# Fitting a nanobody to a DnaA N-terminal domain-containing protein

Let's begin with a phenylalanine. It sits on a helix of our target, a DnaA N-terminal domain-containing protein from Calidifontibacillus erzurumensis, and offers a nanobody a greasy ring among acidic neighbours.

Here is the target: MEKTNAKKAGTCVLYSIQKGAIDSKELQQLWTKVQNHLENQLSKQSYETWVKPTELLEINHFKRETIIAVPNEFAQDWLQSRYTKIFKEALYNVTNCCFRVIFVERKEAES

And here is the starting nanobody: DVQLVESGGGLVQPGGSLRLSCAASESTLSSYPMAWYRQGPGEQRELVAVIFTSGSTFYADSVKGRFTISRDNAKNMVYLLMSNLRPEDTAVYYCNRGPRSPWGQGTQVTVSS

In silico complex, binder last:
């Protein structure tokens, strides 16, 4: 088992990447890395149901907050009650920072 | 106000089967993801299965392979087919459009020898 050295400097990746706003492409690339991390830990059903439909709307490294869009109330409830810890851990593995995770239901288009 | 009415529960022996039904009096269920939850004695309500508007499904690990959620849009019904029932499946079962929406009375399922 190969371990990353989590004690090295402790510098948040976002802090070292930029001091200003993160653009939408960087946000998407970051989120893809977080989702890939979670895909490796979850069953296919769990990943496709609860993680794959998520979108990172905001990441604020000063407030240490992430705002994550989810597709419906069931997803919001499931992620808040069961997946908060693993999302925080995935964010830590990708960014080297501890973030609070806030799940918000995105508005669905009328069918 | 949407009222959801669960039915089809009862007493069944281990290994048995039941089909639960969920009906709405005035709202089209096909426009929403729909879920079954259950609450056993002294326990918190837990998610059992979800059917999404796309038709894809999710099952809790404890019921996967034994339970099937489905819907009939023409009848405006959602179902939970439960097979190979076990004593730990004993609970009041609820259908719901979202955990913040009002809950119905539920339907009791009792699995006992």
């Amino acid at each position: 088992m190969e371990k990353t050295n989590a004690k090295k400097a402790g510098t948040c990746v976002l802090y070292s990447i930029q001091k200003g706003a993160i653009d939408s492409k960087e946000l998407q690339q970051l989120w893809t890395k977080v989702q890939n991390h979670l895909e490796n830990q979850l069953s296919k059903q769990s990943y496709e149901t609860w993680v794959k439909p998520t979108e990172l709307l905001e990441i604020n490294h000063f407030k240490r907050e992430t705002i994550i869009a989810v597709p419906n109330e069931f997803a919001q409830d499931w992620l808040q009650s069961r997946y908060t810890k693993i999302f925080k851990e995935a964010l830590y593995n990708v960014t080297n920072c501890c973030f609070r995770v806030i799940f918000v239901e995105r508005k669905e288009a009328e069918s | 106000d949407v009222q959801l009415v669960e039915s089809g529960g009862g007493l069944v022996q281990p290994g048995g089967s039941l089909r639960l039904s969920c009906a709405a009096s005035e709202s089209t269920l096909s426009s929403y993801p729909m879920a079954w939850y259950r609450q056993g004695p002294g326990e918190q309500r837990e998610l059992v299965a979800v059917i999404f508007t796309s038709g894809s499904t999710f099952y809790a690990d404890s019921v996967k392979g034994r339970f099937t959620i489905s819907r009939d849009n023409a009848k405006n019904m959602v179902y939970l087919l439960m097979s190979n029932l076990r004593p730990e499946d004993t609970a009041v079962y609820y259908c719901n459009r979202g955990p913040r929406s009002p809950w119905g009375q539920g339907t009791q399922v009792t699995v006992s020898s």

Numbering runs sequentially along each chain, without an antibody scheme. Every structure and binding outcome here is computed, and none is measured.

Our ring is target Phe74, surrounded by binder Pro33 and Ala35 of CDR1, framework Tyr37 and CDR3 Pro99. Beside it, binder Arg100 forms salt bridges with target Glu73 and Glu105. CDR2 and nearby framework cover a second target patch, made of Gln45, Thr49, Trp50 and Trp78. Each candidate carries mutations in the best binder so far, which we call the template.

## 1. Pro33Met/Phe52Tyr/Ser101Asn

The prediction for Pro33Met/Phe52Tyr/Ser101Asn: probably a far worse binder. In the template, Pro33 rests on target Asn72 and Phe74, Phe52 lies against Thr49, and Ser101 grazes Glu73. The candidate has no reliable pose, and we cannot single out a culprit.

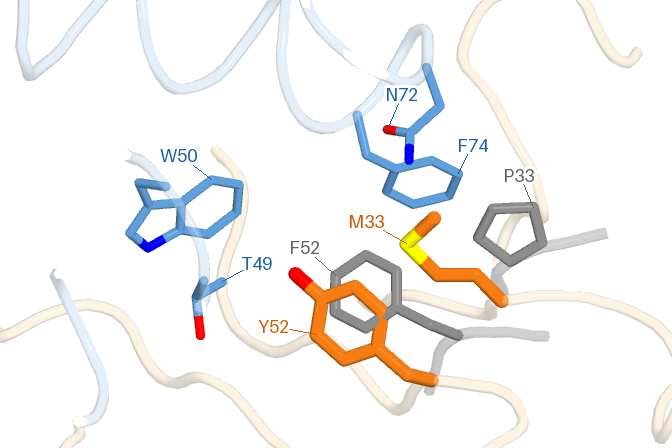
Pro33Met and Phe52Tyr, with old side chains gray, new ones orange, and target Thr49, Trp50, Asn72 and Phe74 blue. Only one of the repeated predictions is pictured each time, with dashes for its possible hydrogen bonds; the text follows the consensus of the predictions, so the two can differ.

## 2. Gly98Tyr

In predicted binding, Gly98Tyr is a large step backward. This CDR3 glycine just brushes target Glu73 and Phe74, and with tyrosine no convincing complex emerges. Perhaps there is no room for a ring.

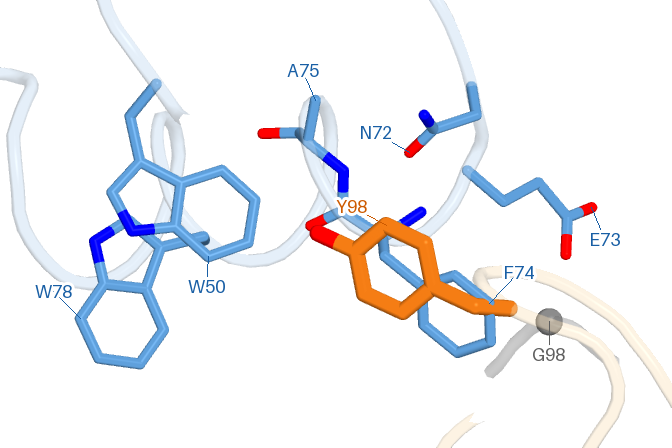
Gly98Tyr laid onto the template's pose, near target Asn72, Glu73 and Phe74.

## 3. Pro33His/Phe58Trp/Gly98Ser

Engineered into the template, Pro33His/Phe58Trp/Gly98Ser tightens predicted binding. His33 keeps proline's contacts with target Asn72 and Phe74. In CDR2, Trp58 offers a broader ring to the same partners as before, target Gln45, Thr49, Trp50 and Trp78. Ser98, small and polar, gains a hydrogen bond to target Glu73. Any of these could help, and we carry all three forward.

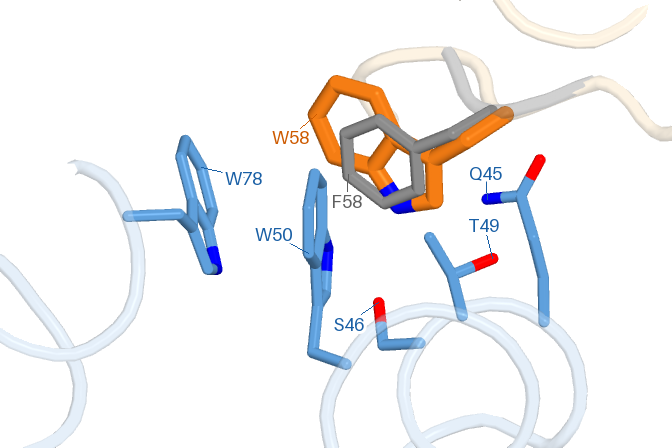
Phe58Trp among target Gln45, Ser46, Thr49, Trp50 and Trp78.

## 4. Thr57Leu/Arg97Lys

The Thr57Leu/Arg97Lys variant is modelled as a better binder than the template. Before and after, CDR2 position 57 only skims target Gln45 and Thr49, and CDR3 position 97 hardly reaches Phe74. The contacts don't explain the gain, but both mutations join the template.

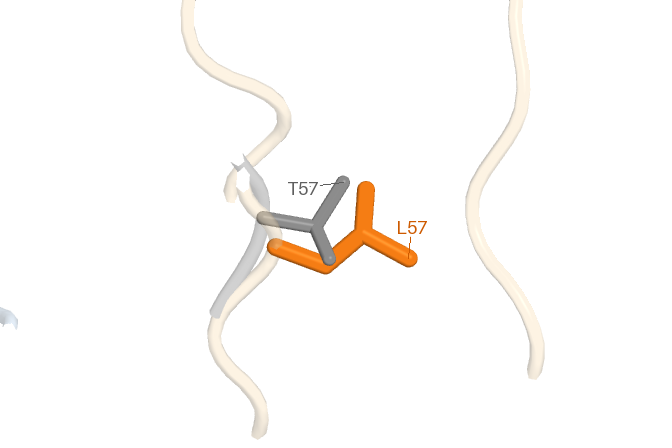
Thr57Leu, with no target residue close enough to draw.

## 5. Pro99Tyr

For Pro99Tyr, the forecast is a much weaker binder. Pro99 nestles against target Glu73, Phe74 and Asp77, whereas the tyrosine variant cannot be placed with confidence. The loop may need proline's compact shape or its rigidity.

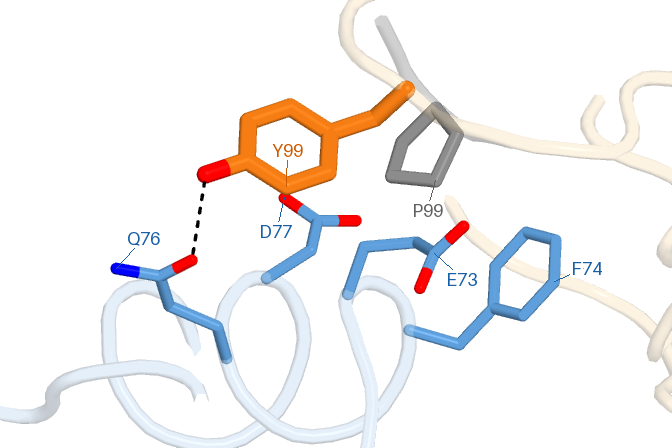
Pro99Tyr beside target Glu73, Phe74, Gln76 and Asp77.

## 6. Lys97Trp

As computed, Lys97Trp is a major setback for binding. Lysine and tryptophan alike make only glancing contact with target Phe74, so the interface offers no clear explanation.

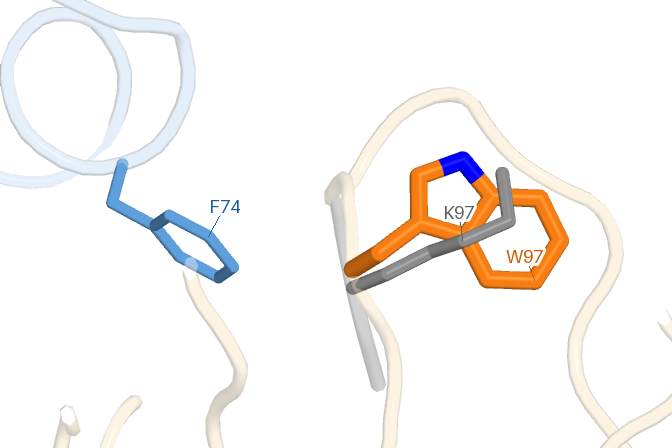
Lys97Trp near target Phe74.

## 7. Ala35Val

Introducing Ala35Val is expected to loosen binding greatly. Alanine's methyl group sits directly against target Phe74, and with valine no dependable pose remains. The fit is probably too snug for a branched side chain, even a hydrophobic one.

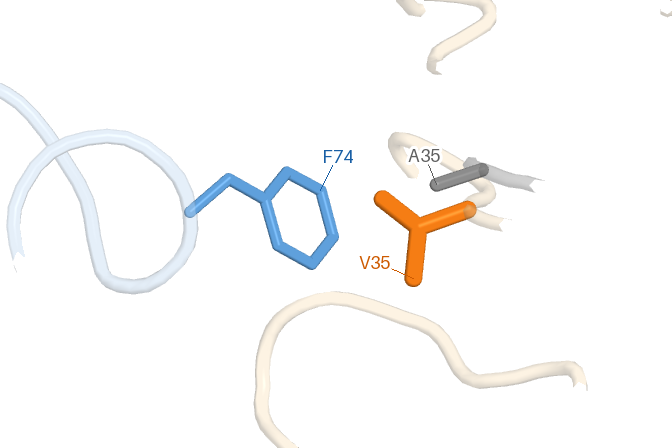
Ala35Val beside target Phe74.

## 8. Ala35Val/Ser98Asn/Pro99Leu

Ala35Val/Ser98Asn/Pro99Leu gives a far poorer predicted binder than the template. It replaces two residues touching target Phe74 and the serine bonded to Glu73, and yields no trustworthy complex. Ala35Val is already damaging alone, so we learn little about its companions.

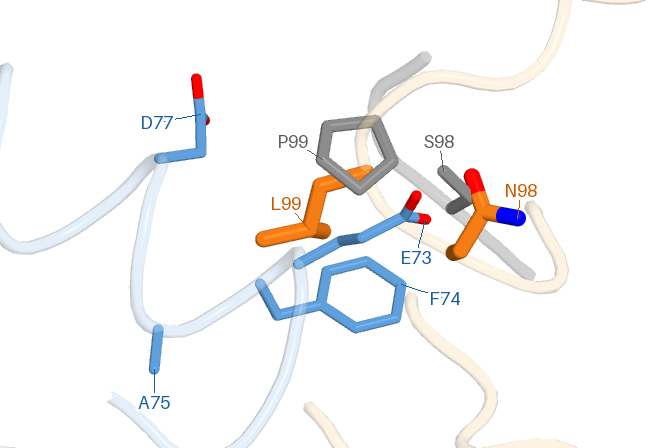
Pro99Leu and Ser98Asn laid onto the template's pose, near target Glu73, Phe74 and Asp77.

## 9. Phe52Val/Tyr59Arg/Ser98Pro

Phe52Val/Tyr59Arg/Ser98Pro: by calculation, probably a much worse binder. The nanobody sits differently, with position 52 leaving target Thr49 for Ile67 and Ile102. Position 59 loses its backbone hydrogen bond to target Gln45, and Pro98, which cannot donate a hydrogen bond, gives up Glu73 and merely grazes Gln76. New contacts need not mean a better interface.

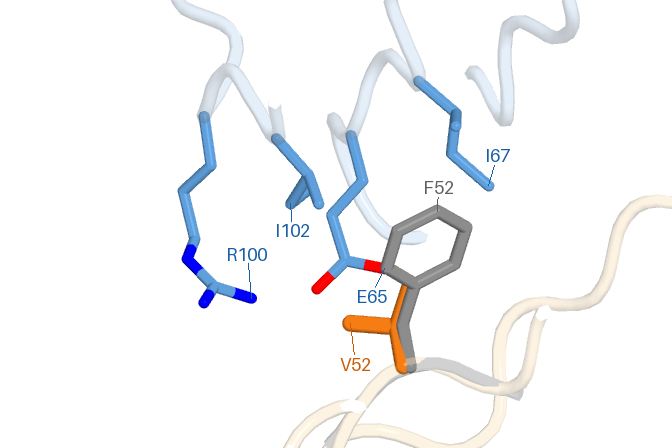
Phe52Val with the template laid onto the candidate's pose, near target Glu65, Ile67, Arg100 and Ile102.

## 10. Pro99Ile

In modelled binding, Pro99Ile falls far behind the template. Yet isoleucine still touches target Glu73, Phe74 and Asp77, and even adds a backbone hydrogen bond to Glu73. Contacts don't account for this loss. Taken with Pro99Tyr, it suggests that proline's constraint on the backbone matters.

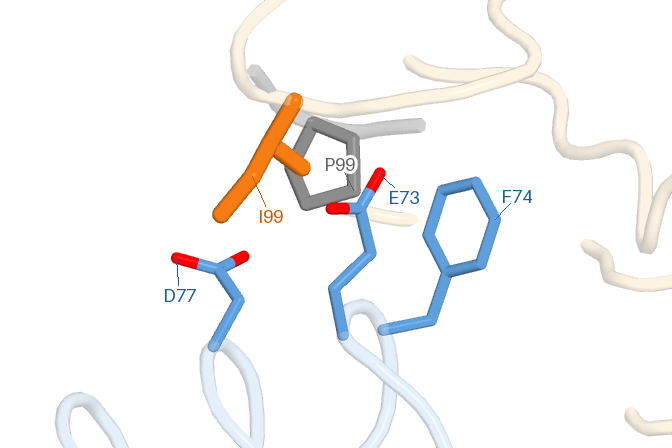
Pro99Ile beside target Glu73, Phe74 and Asp77.

## 11. His33Ser/Arg100Asn

Built into the template, His33Ser/Arg100Asn weakens predicted binding. Ser33 keeps target Phe74 but drops Asn72. Short, neutral Asn100 just brushes target Asp77, surrendering arginine's salt bridges to Glu73 and Glu105 and its hydrogen bond to Gln76.

The effects spread. Binder Trp58 leaves target Trp78, while Ser98 and Pro99 let go of Glu73. Binder Leu47 and Val50 now reach Phe74, and binder Arg45 gains a backbone hydrogen bond to target Arg82, apparently without repaying the losses.

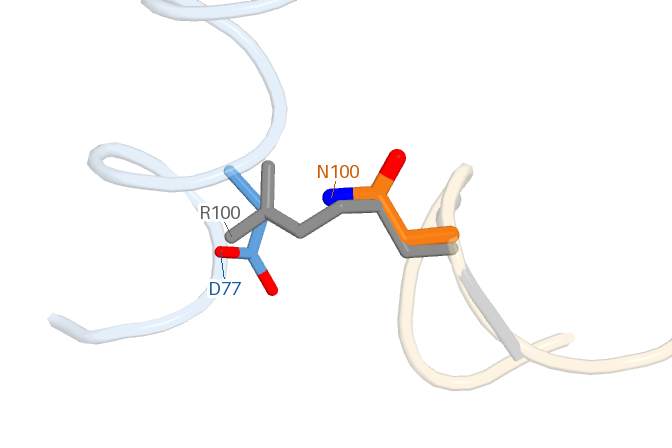
Arg100Asn with the template laid onto the candidate's pose, near target Asp77.

## 12. His33Pro/Ser98Gly

The His33Pro/Ser98Gly variant is computed to bind far worse than the template. Pro33 retains target Phe74 without Asn72, and Gly98 loses the hydrogen bond to Glu73. We have undone two of candidate 3's mutations while keeping Trp58, so His33, Ser98 or both appear to matter.

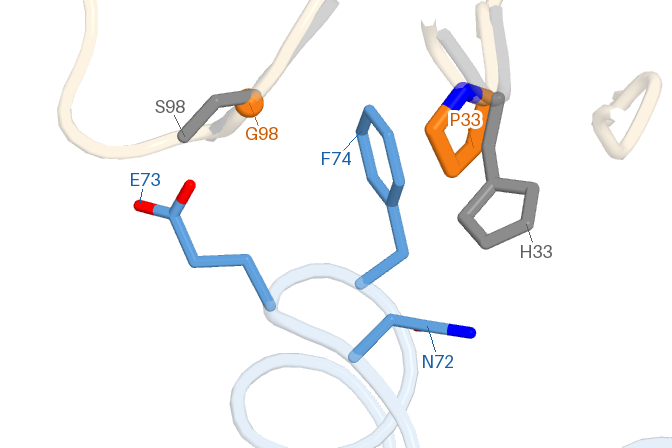
His33Pro and Ser98Gly beside target Asn72, Glu73 and Phe74.

## 13. Lys97Arg/Arg100Tyr

The prediction for Lys97Arg/Arg100Tyr: probably far weaker binding. Position 97, at the fringe of target Phe74, simply regains its original residue, while tyrosine removes the positive charge facing Glu73 and Glu105. That lost charge is the likelier cause, though we have no reliable pose to inspect.

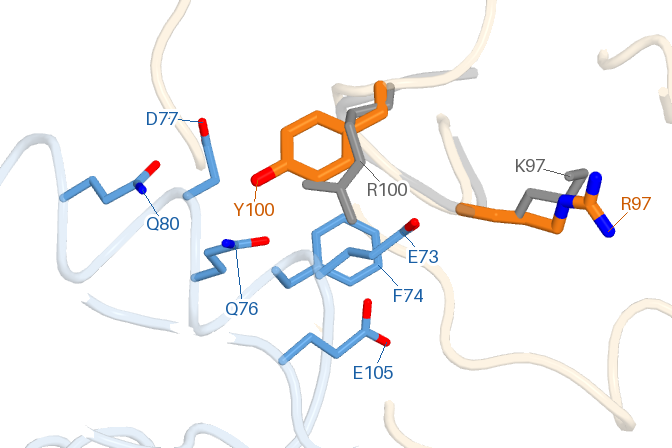
Arg100Tyr and Lys97Arg laid onto the template's pose, near target Glu73, Phe74, Gln76 and Glu105.

## 14. Ala35Tyr/Leu57Ile/Ser98Lys

For expected affinity, Ala35Tyr/Leu57Ile/Ser98Lys is a long step backward. Leu57 is peripheral, but Ala35 touches target Phe74 and Ser98 bonds to Glu73. Enlarging both small residues plausibly crowds the site, and no credible complex results.

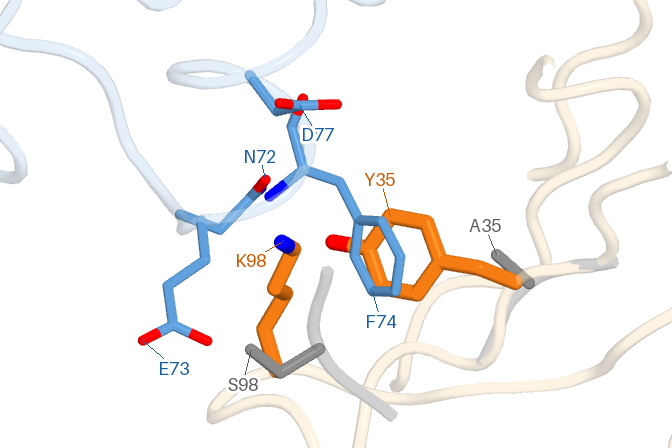
Ser98Lys and Ala35Tyr laid onto the template's pose, near target Asn72, Glu73, Phe74 and Asp77.

## 15. Phe52His

Placed in the template, Phe52His sharply loosens modelled binding. Phenylalanine lies against target Thr49, while the histidine variant finds no settled position. This spot seems to prefer the larger, more hydrophobic ring.

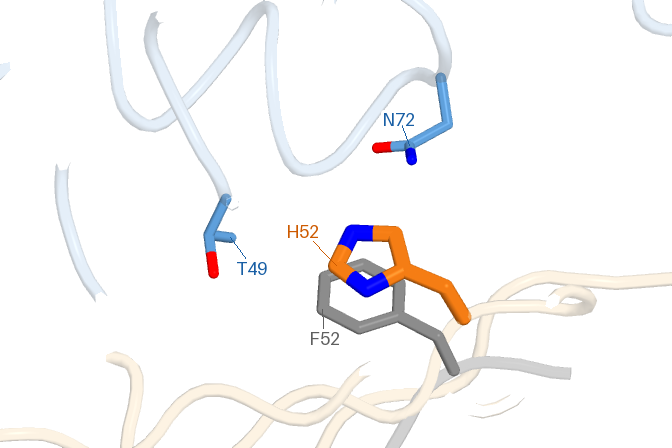
Phe52His near target Thr49 and Asn72.

## 16. Phe52Asp/Ser98Glu/Arg100Lys

Phe52Asp/Ser98Glu/Arg100Lys makes a much poorer predicted binder, with no dependable pose. It removes the ring on target Thr49, puts an acid where serine bonds to acidic Glu73, and shortens the side chain bridging Glu73 and Glu105. Each could hurt.

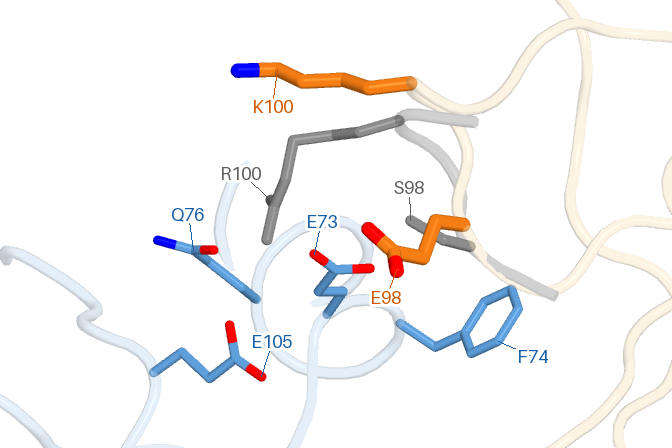
Arg100Lys and Ser98Glu laid onto the template's pose, near target Glu73, Phe74, Gln76 and Glu105.

## 17. Val50Ala/Phe52Arg/Tyr59Phe

Val50Ala/Phe52Arg/Tyr59Phe: a far worse binder, as computed, whose placement is uncertain. In the template, binder Val50 hardly meets target Trp50, and Tyr59 makes a backbone hydrogen bond to Gln45 that phenylalanine could in principle keep. Suspicion falls on the charge replacing Phe52 against target Thr49, but that mutation isn't isolated.

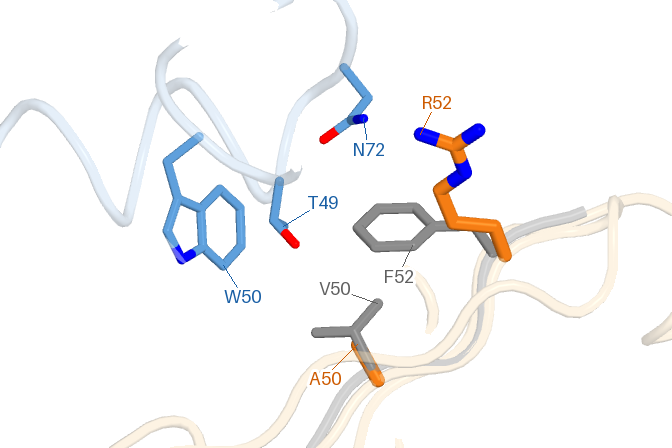
Phe52Arg and Val50Ala laid onto the template's pose, near target Thr49, Trp50 and Asn72.

## 18. Asn96Val

In predicted binding, Asn96Val is an improvement over the template. At the base of CDR3, polar asparagine scarcely meets target Phe74, whereas valine packs against it, a natural pairing of nonpolar surfaces. Binder Tyr37 also gains a hydrogen bond to target Asp77. Both effects may contribute, and we keep Val96.

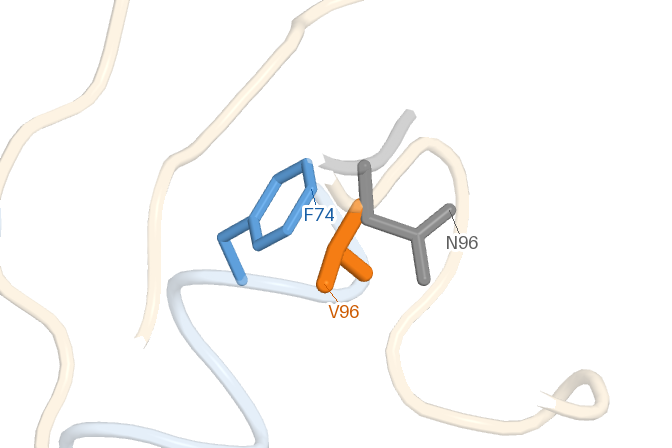
Asn96Val beside target Phe74.

## 19. Ser98Arg/Pro99Gly

Added to the template, Ser98Arg/Pro99Gly is predicted to weaken binding severely. Arg98 leans on target Glu73 without serine's hydrogen bond, and Gly99 trades proline's packing for a backbone hydrogen bond to Glu73. Neighbouring binder Arg100 loses its packing and salt bridge with Glu73 and its bond to Gln76, perhaps because the loop rearranges.

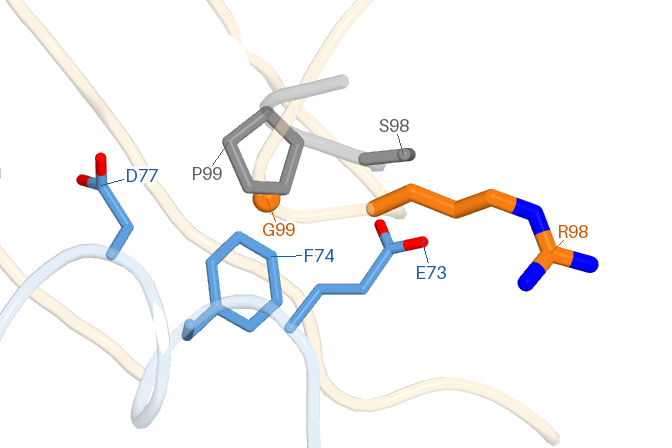
Pro99Gly and Ser98Arg beside target Glu73, Phe74 and Asp77.

## What this target wants

Our best design is candidate 18, carrying Pro33His/Thr57Leu/Phe58Trp/Asn96Val/Arg97Lys/Gly98Ser. It is predicted to bind far better than the start, with moderate confidence in the modelled interface.

Here is its sequence: DVQLVESGGGLVQPGGSLRLSCAASESTLSSYHMAWYRQGPGEQRELVAVIFTSGSLWYADSVKGRFTISRDNAKNMVYLLMSNLRPEDTAVYYCVKSPRSPWGQGTQVTVSS

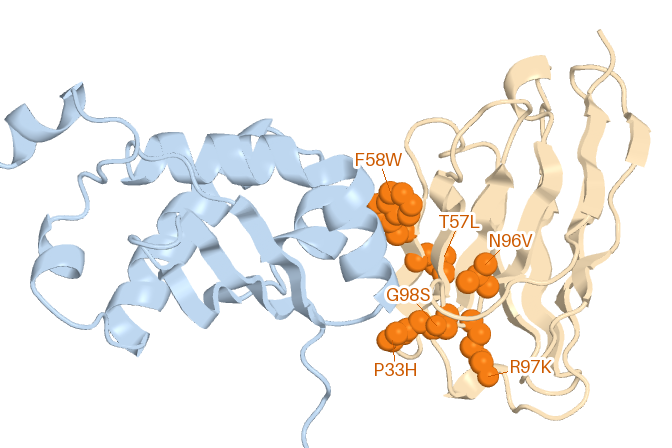
The whole final complex, with the target pale blue, the binder pale orange and side chains that differ from the start as orange spheres.

So we return to target Phe74. The predictions favor a close enclosure of binder His33, small Ala35, Tyr37, hydrophobic Val96 and rigid Pro99. Along the acidic rim, they favor a small hydrogen-bonding serine at binder position 98 for target Glu73, and a long, positive arginine at 100 for Glu73 and Glu105. Over the target's Thr49 and Trp50 patch, they favor binder aromatics Phe52 and Trp58, supported by Leu47. Leu57 and Lys97 help as a pair, for unclear reasons.

What they discourage is bulk at binder positions 35 and 98, tryptophan at 97, a polar replacement for Phe52, and giving up Pro99 or Arg100.